Designing a minibinder against a Thermofilum pendens protein

A proline in a surface loop marks this site, with hydrophobic strand residues and acidic loops nearby. The target is a dinitrogenase iron-molybdenum cofactor biosynthesis domain-containing protein from Thermofilum pendens. All structures and binding effects here are computed, and none has been checked by experiment.

Target sequence: MKVLVPAVRVNDSLLLAPSADVCPLYAVYELEKGGFKLVKVVASRGSGSSALREAVESERPDIVIVPEAAEVRELEMLGVGVCRSRELEVEKALRELGGTPP

Starting binder: SKVEEEAKEIWEEVIEKILKVSKKEGLKEVVQVFWSDFVLIVQNPKRAEKYLKEMKRYVEVLKKKNDPEIIEKIYEIVYKALKKVVKKLKQ

The 91-residue binder meets the target through helices 2 and 3 and the loop between them. Every swap is in the binder, and each design is compared with the baseline, the best design so far.

1. What does Y51V + V61Q do in helix 3? Y51 packs against target A69 and E71 and hydrogen-bonds to E71, while V61 touches target L15 and L88. Prediction: a loss. The binder docks differently, and neither new residue holds a contact. Valine cannot supply the hydrogen bond, and polar glutamine probably suits the leucines poorly.

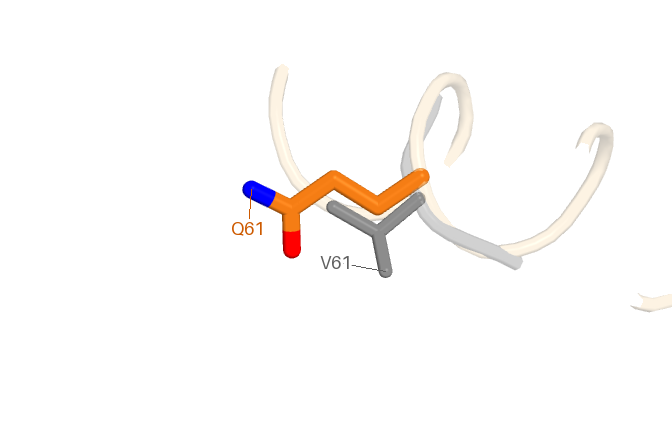
V61Q, with the old binder overlaid on the new pose and no target residue near enough to draw; close-ups show old side chains gray, new ones orange and target residues blue. Dashes in these pictures mark polar contacts in a single prediction; a bond that most other predictions lack is treated as absent in the text.

2. How does R47A + E54P fare? R47, in the loop, forms a salt bridge with target E71. E54, in helix 3, touches target P67 and A69 and hydrogen-bonds to the A69 backbone. Prediction: binding is impaired. A47 loses contact and P54 only grazes A69. Binder K50 takes over the salt bridge, but that apparently cannot compensate, and proline may also distort the helix.

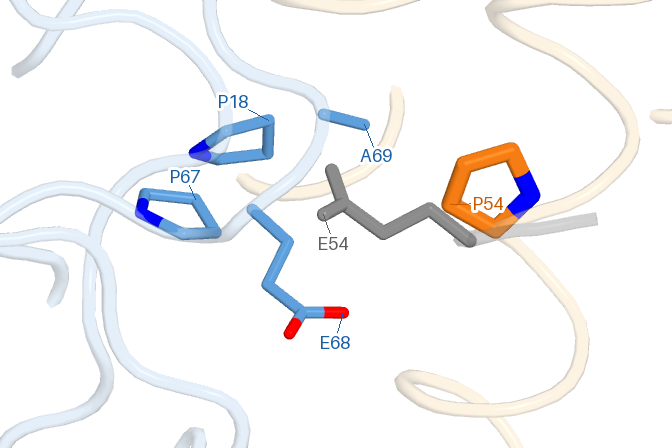
E54P beside target P18, P67, E68 and A69.

3. What about E54I + R57E? E54 binds the target's A69 backbone, while R57 hydrogen-bonds to the target's R86 backbone and lies against L88. Prediction: severely damaging. No reliable bound arrangement emerges, so the cause is uncertain. Neither replacement is likely to reproduce the original hydrogen bond.

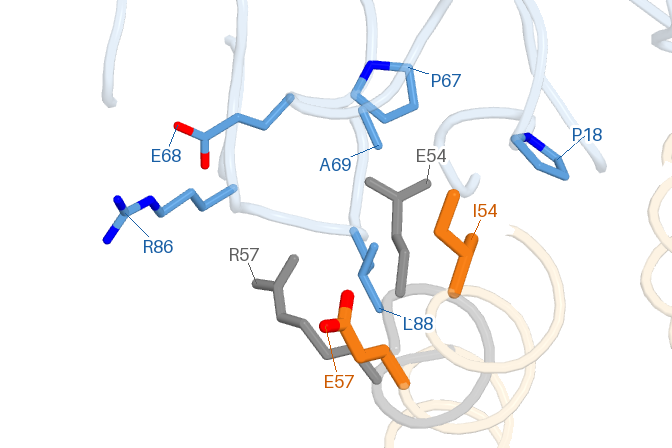
E54I + R57E with target P18, P67, E68, A69, R86 and L88.

4. What follows from W35Y + R47K? W35, in helix 2, only brushes target V22, and R47 pairs with target E71. Prediction: the design binds better and becomes the baseline. Y35 settles against V22, K47 keeps the salt bridge, and binder S36 and L40 add packing on V22 and E71, respectively. The smaller ring may let helix 2 fit more snugly, though either swap could be responsible.

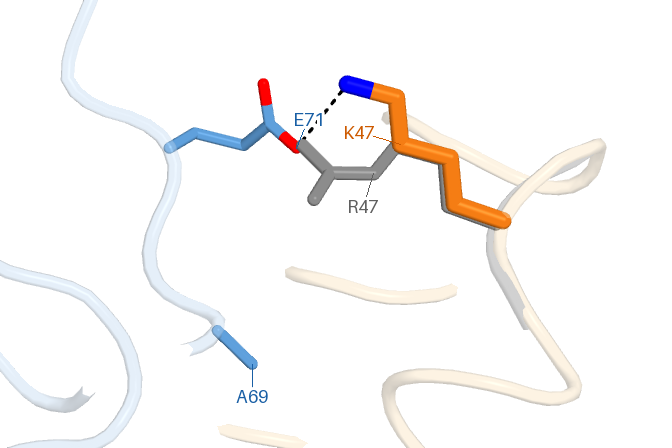
R47K with target A69 and E71.

5. How does helix 2 respond to V33K + D37L? V33 rests on target V8 and P18, the loop proline, which D37 also touches. Prediction: a large loss. The model finds no dependable placement for the binder. Lysine may bring a charge into a hydrophobic patch, and leucine may crowd the proline.

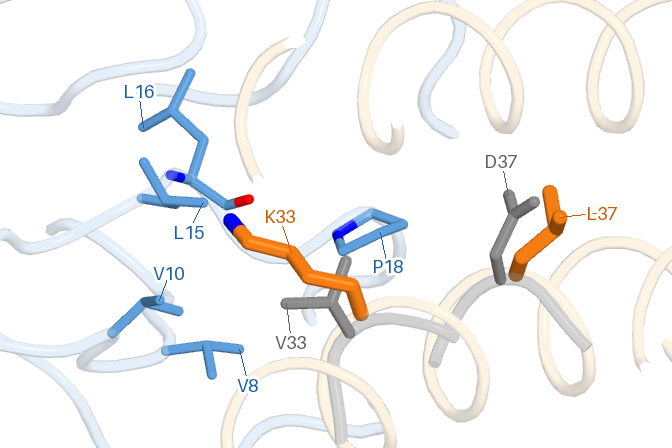
V33K + D37L overlaid on the earlier pose, with target V8, V10, L15, L16 and P18.

6. What happens with E29Y + V33T? E29, in helix 2, lies along target R9 and V10, and V33 spans target V8 and P18. Prediction: the design binds worse. Y29 keeps the same partners, but T33 loses V8 and binder S36 stops packing on target V22. Threonine matches valine in shape, so its polar hydroxyl is a plausible cause, although Y29 may contribute.

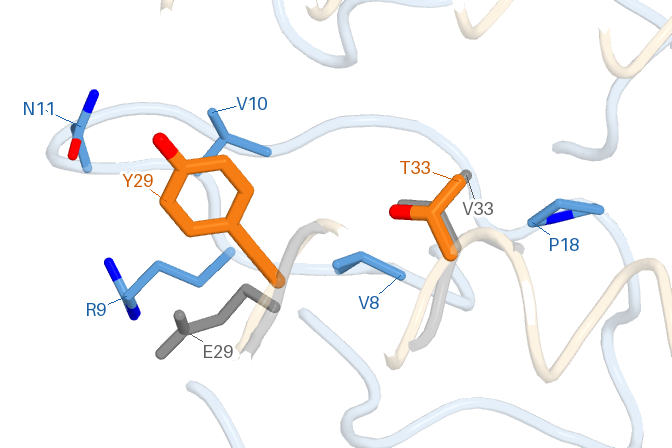
E29Y + V33T with target V8, R9, V10, N11 and P18.

7. What does Y51H + K65L bring? Y51 hydrogen-bonds to target E71. K65, in helix 3, touches target V10, hydrogen-bonds to S13 and forms a salt bridge with E89. Prediction: a gain, and both swaps join the baseline. H51 preserves the tyrosine's contacts. L65 gives up the side-chain polar bonds but packs on target V10, S13 and L15, keeping a backbone hydrogen bond to N11. Covering hydrophobic surface may be worth more here than the salt bridge.

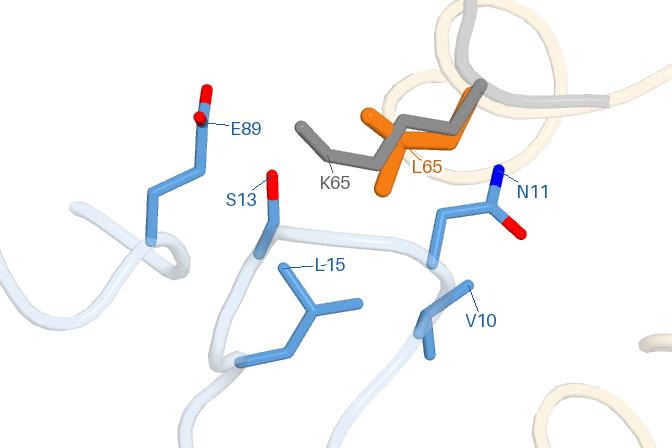
K65L with target V10, N11, S13, L15 and E89.

8. How does E54Y + L62I compare? E54 hydrogen-bonds to the target's A69 backbone, and L62, in helix 3, touches target V10. Prediction: the design binds far worse. Y54 reaches target L88 and bonds to the E68 backbone instead. I62 moves to target L15, and binder E29 also loses V10. Weaker coverage of V10 may matter, but these contacts hardly explain so large a drop.

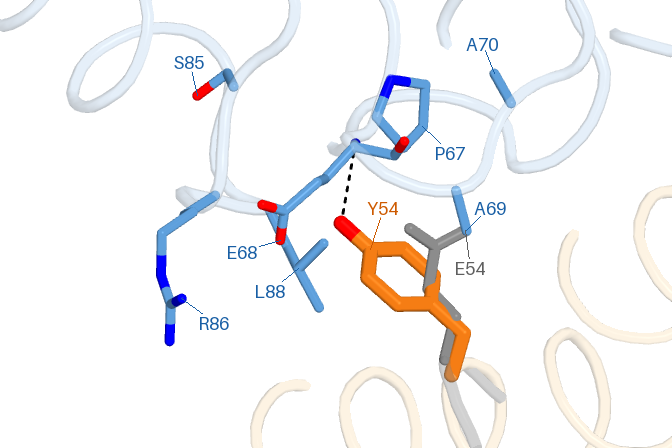
E54Y with target P67, E68, A69, A70, S85, R86 and L88.

9. What is the effect of K47L + E54R? K47 pairs with target E71, and E54 sits against target P67 and A69. Prediction: damaging. L47 makes no lasting contact, R54 turns toward target P18 and L88, and binder L40 and N44 lose E71. Releasing the target's A69–E71 stretch probably costs more than the new contacts return.

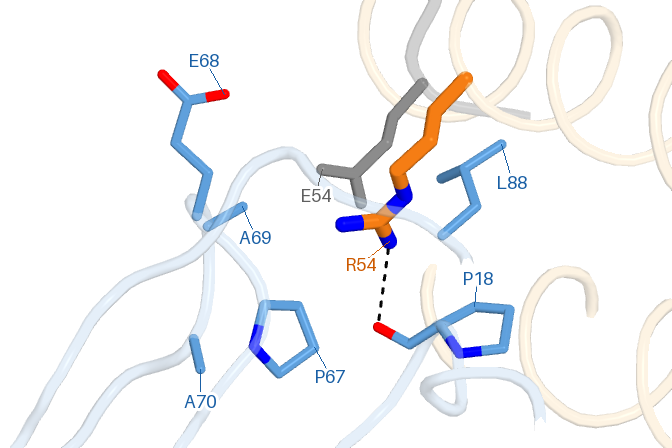
E54R with target P18, P67, E68, A69, A70 and L88.

10. Where does D37A + Q43R lead? Both sit in helix 2, where D37 touches target P18 and Q43 has no regular partner. Prediction: binding improves, and this becomes the baseline. A37 still packs on P18, and R43 forms a salt bridge with target D21, although binder L40 loses P18 and S19. The new charge pair could help, as could removing an acid beside the proline.

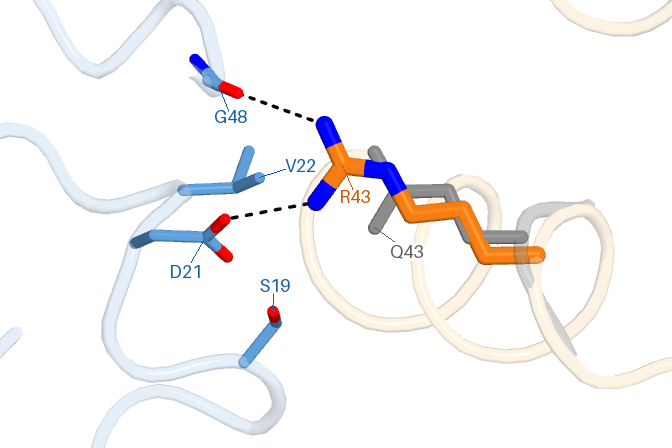
Q43R with target S19, D21, V22 and G48.

11. What does R43Y + Y58L change? R43 pairs with target D21. Y58, in helix 3, packs on target L16, P18 and L88 and hydrogen-bonds to the L16 backbone. Prediction: binding is strongly impaired. The binder shifts, both new residues lose touch with the target, and binder V33, S36 and K47 shed packing contacts. Removing a salt bridge and a central aromatic anchor together probably unseats it.

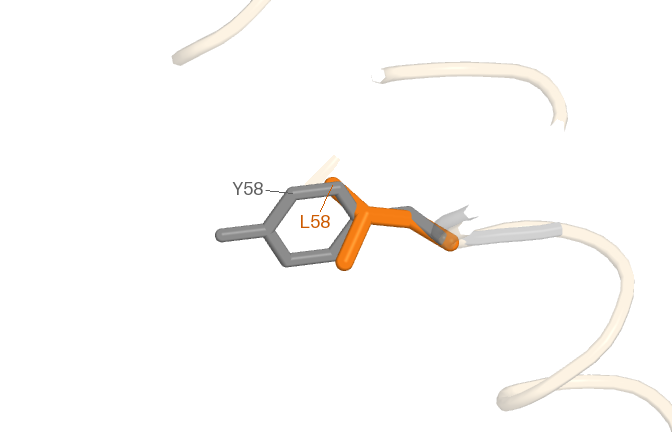
Y58L, with the old binder overlaid on the new pose and no target residue near enough to draw.

12. How does E29Q + Y35F turn out? E29 touches target R9 and V10 and hydrogen-bonds to the N11 backbone, while Y35 covers target V22. Prediction: tolerated, with little change, so the baseline stays. Both replacements keep these contacts, suggesting that neither the charge at 29 nor the hydroxyl at 35 is essential.

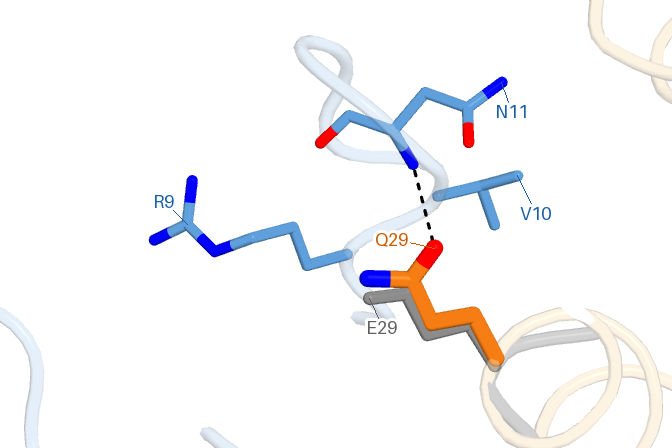
E29Q with target R9, V10 and N11.

13. What comes of N44F + L82A? N44, in the loop, touches target E71, whereas L82, in helix 4, is outside the interface. Prediction: about the same binding, and neither swap is kept. F44 still touches E71 and A82 makes no contact. Binder H51 loses target A69, and binder E54 loses a hydrogen bond to the E68 backbone. The ring seems to add little beside an acidic residue.

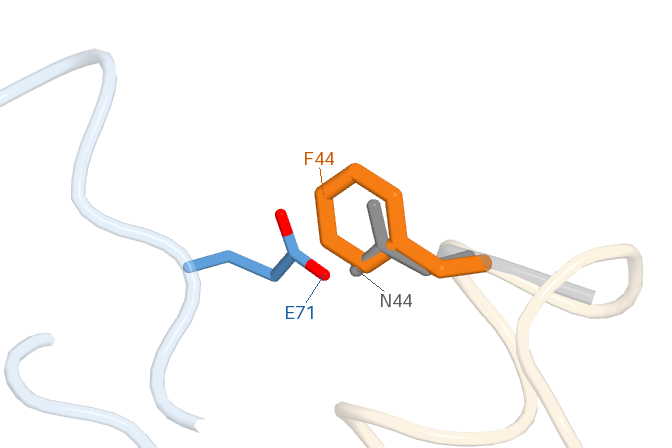
N44F with target E71.

14. What about V33Y + K50I? V33 packs on target V8 and P18, and K50, in helix 3, on target A69. Prediction: a large loss. Y33 keeps both partners, but I50 scarcely reaches A69. Despite some new contacts elsewhere, binder E29 and H51 lose their hydrogen bonds to target N11 and E71. The bulky ring may wedge the surfaces apart, though I50 could share the blame.

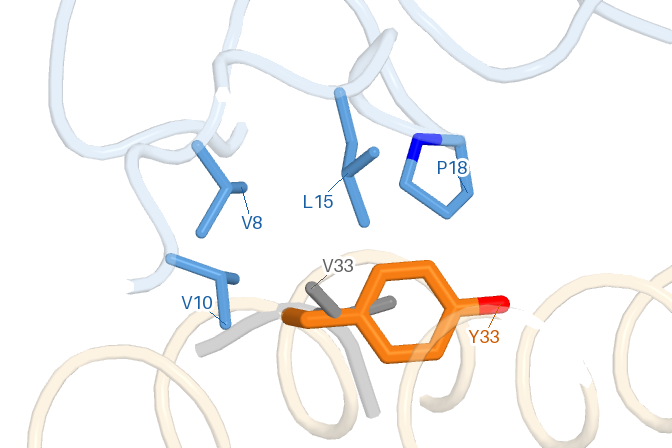
V33Y with target V8, V10, L15 and P18.

15. How does L40A + H51Q perform? L40, in helix 2, touches target E71, while H51 packs on target A69 and E71 and hydrogen-bonds to E71. Prediction: essentially no change, so the baseline stands. A40 only skims target S19. Q51 bonds to the A69 backbone, and binder N44 picks up a hydrogen bond to E71, which may offset the lost contacts.

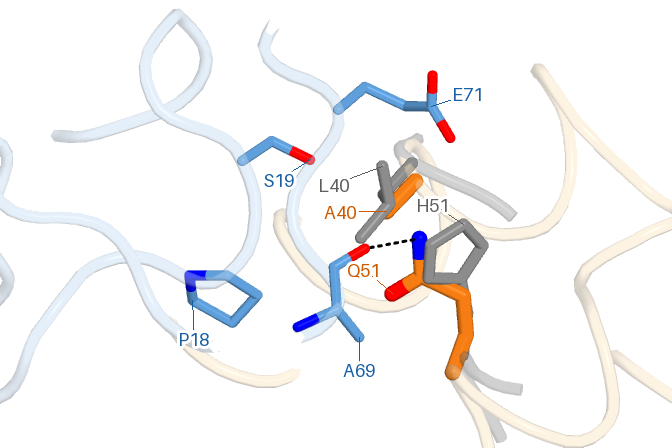
L40A + H51Q with target P18, S19, A69 and E71.

16. What does E29Q + V31L do? E29 contacts target R9, V10 and N11, and V31, also in helix 2, has no steady partner. Prediction: a neutral result, leaving the baseline unchanged. Q29 again reproduces the glutamate's contacts, and L31 stays clear of the target, which likely explains the lack of effect.

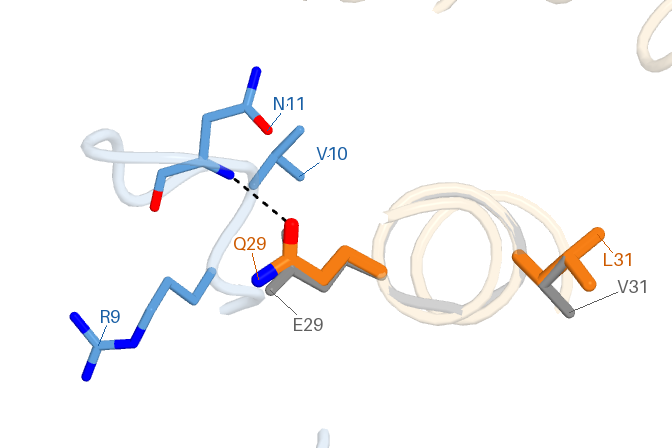
E29Q + V31L with target R9, V10 and N11.

Design 10 is the best overall. It carries W35Y + D37A + Q43R + R47K + Y51H + K65L and is predicted to bind far better than the start, with a confidently modeled interface.

Final binder: SKVEEEAKEIWEEVIEKILKVSKKEGLKEVVQVFYSAFVLIVRNPKKAEKHLKEMKRYVEVLKKLNDPEIIEKIYEIVYKALKKVVKKLKQ

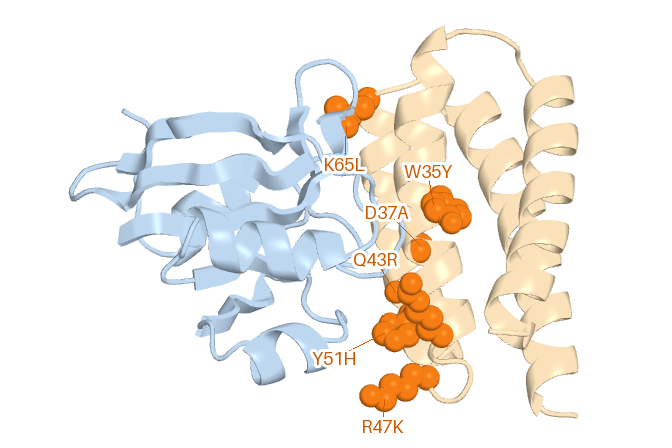
The final complex, with the target pale blue, the binder pale orange and side chains that differ from the start as orange spheres.

What does this target want? Because swaps come in pairs, preferences at single positions are inferences. Around target P18, the predictions favor a compact, nonpolar fit from binder V33 and A37, with Y58 supplying a ring and a hydrogen bond to the L16 backbone. Binder V61, L62 and L65 cover the hydrophobic patch of target V10, L15 and L88, and tyrosine or phenylalanine at 35 covers target V22.

Among polar contacts, the predictions favor positive side chains at binder 43 and 47, facing target D21 and E71, and a hydrogen-bond donor such as histidine at 51. Binder S36, E54 and R57 bond to the target's backbone and are worth keeping. Positions 29, 31, 40, 44 and 82 allow some variation.

The predictions argue against a polar, charged or bulky residue at 33, removing the charge at 47, and replacing E54 or Y58, since every design that does so is expected to bind worse.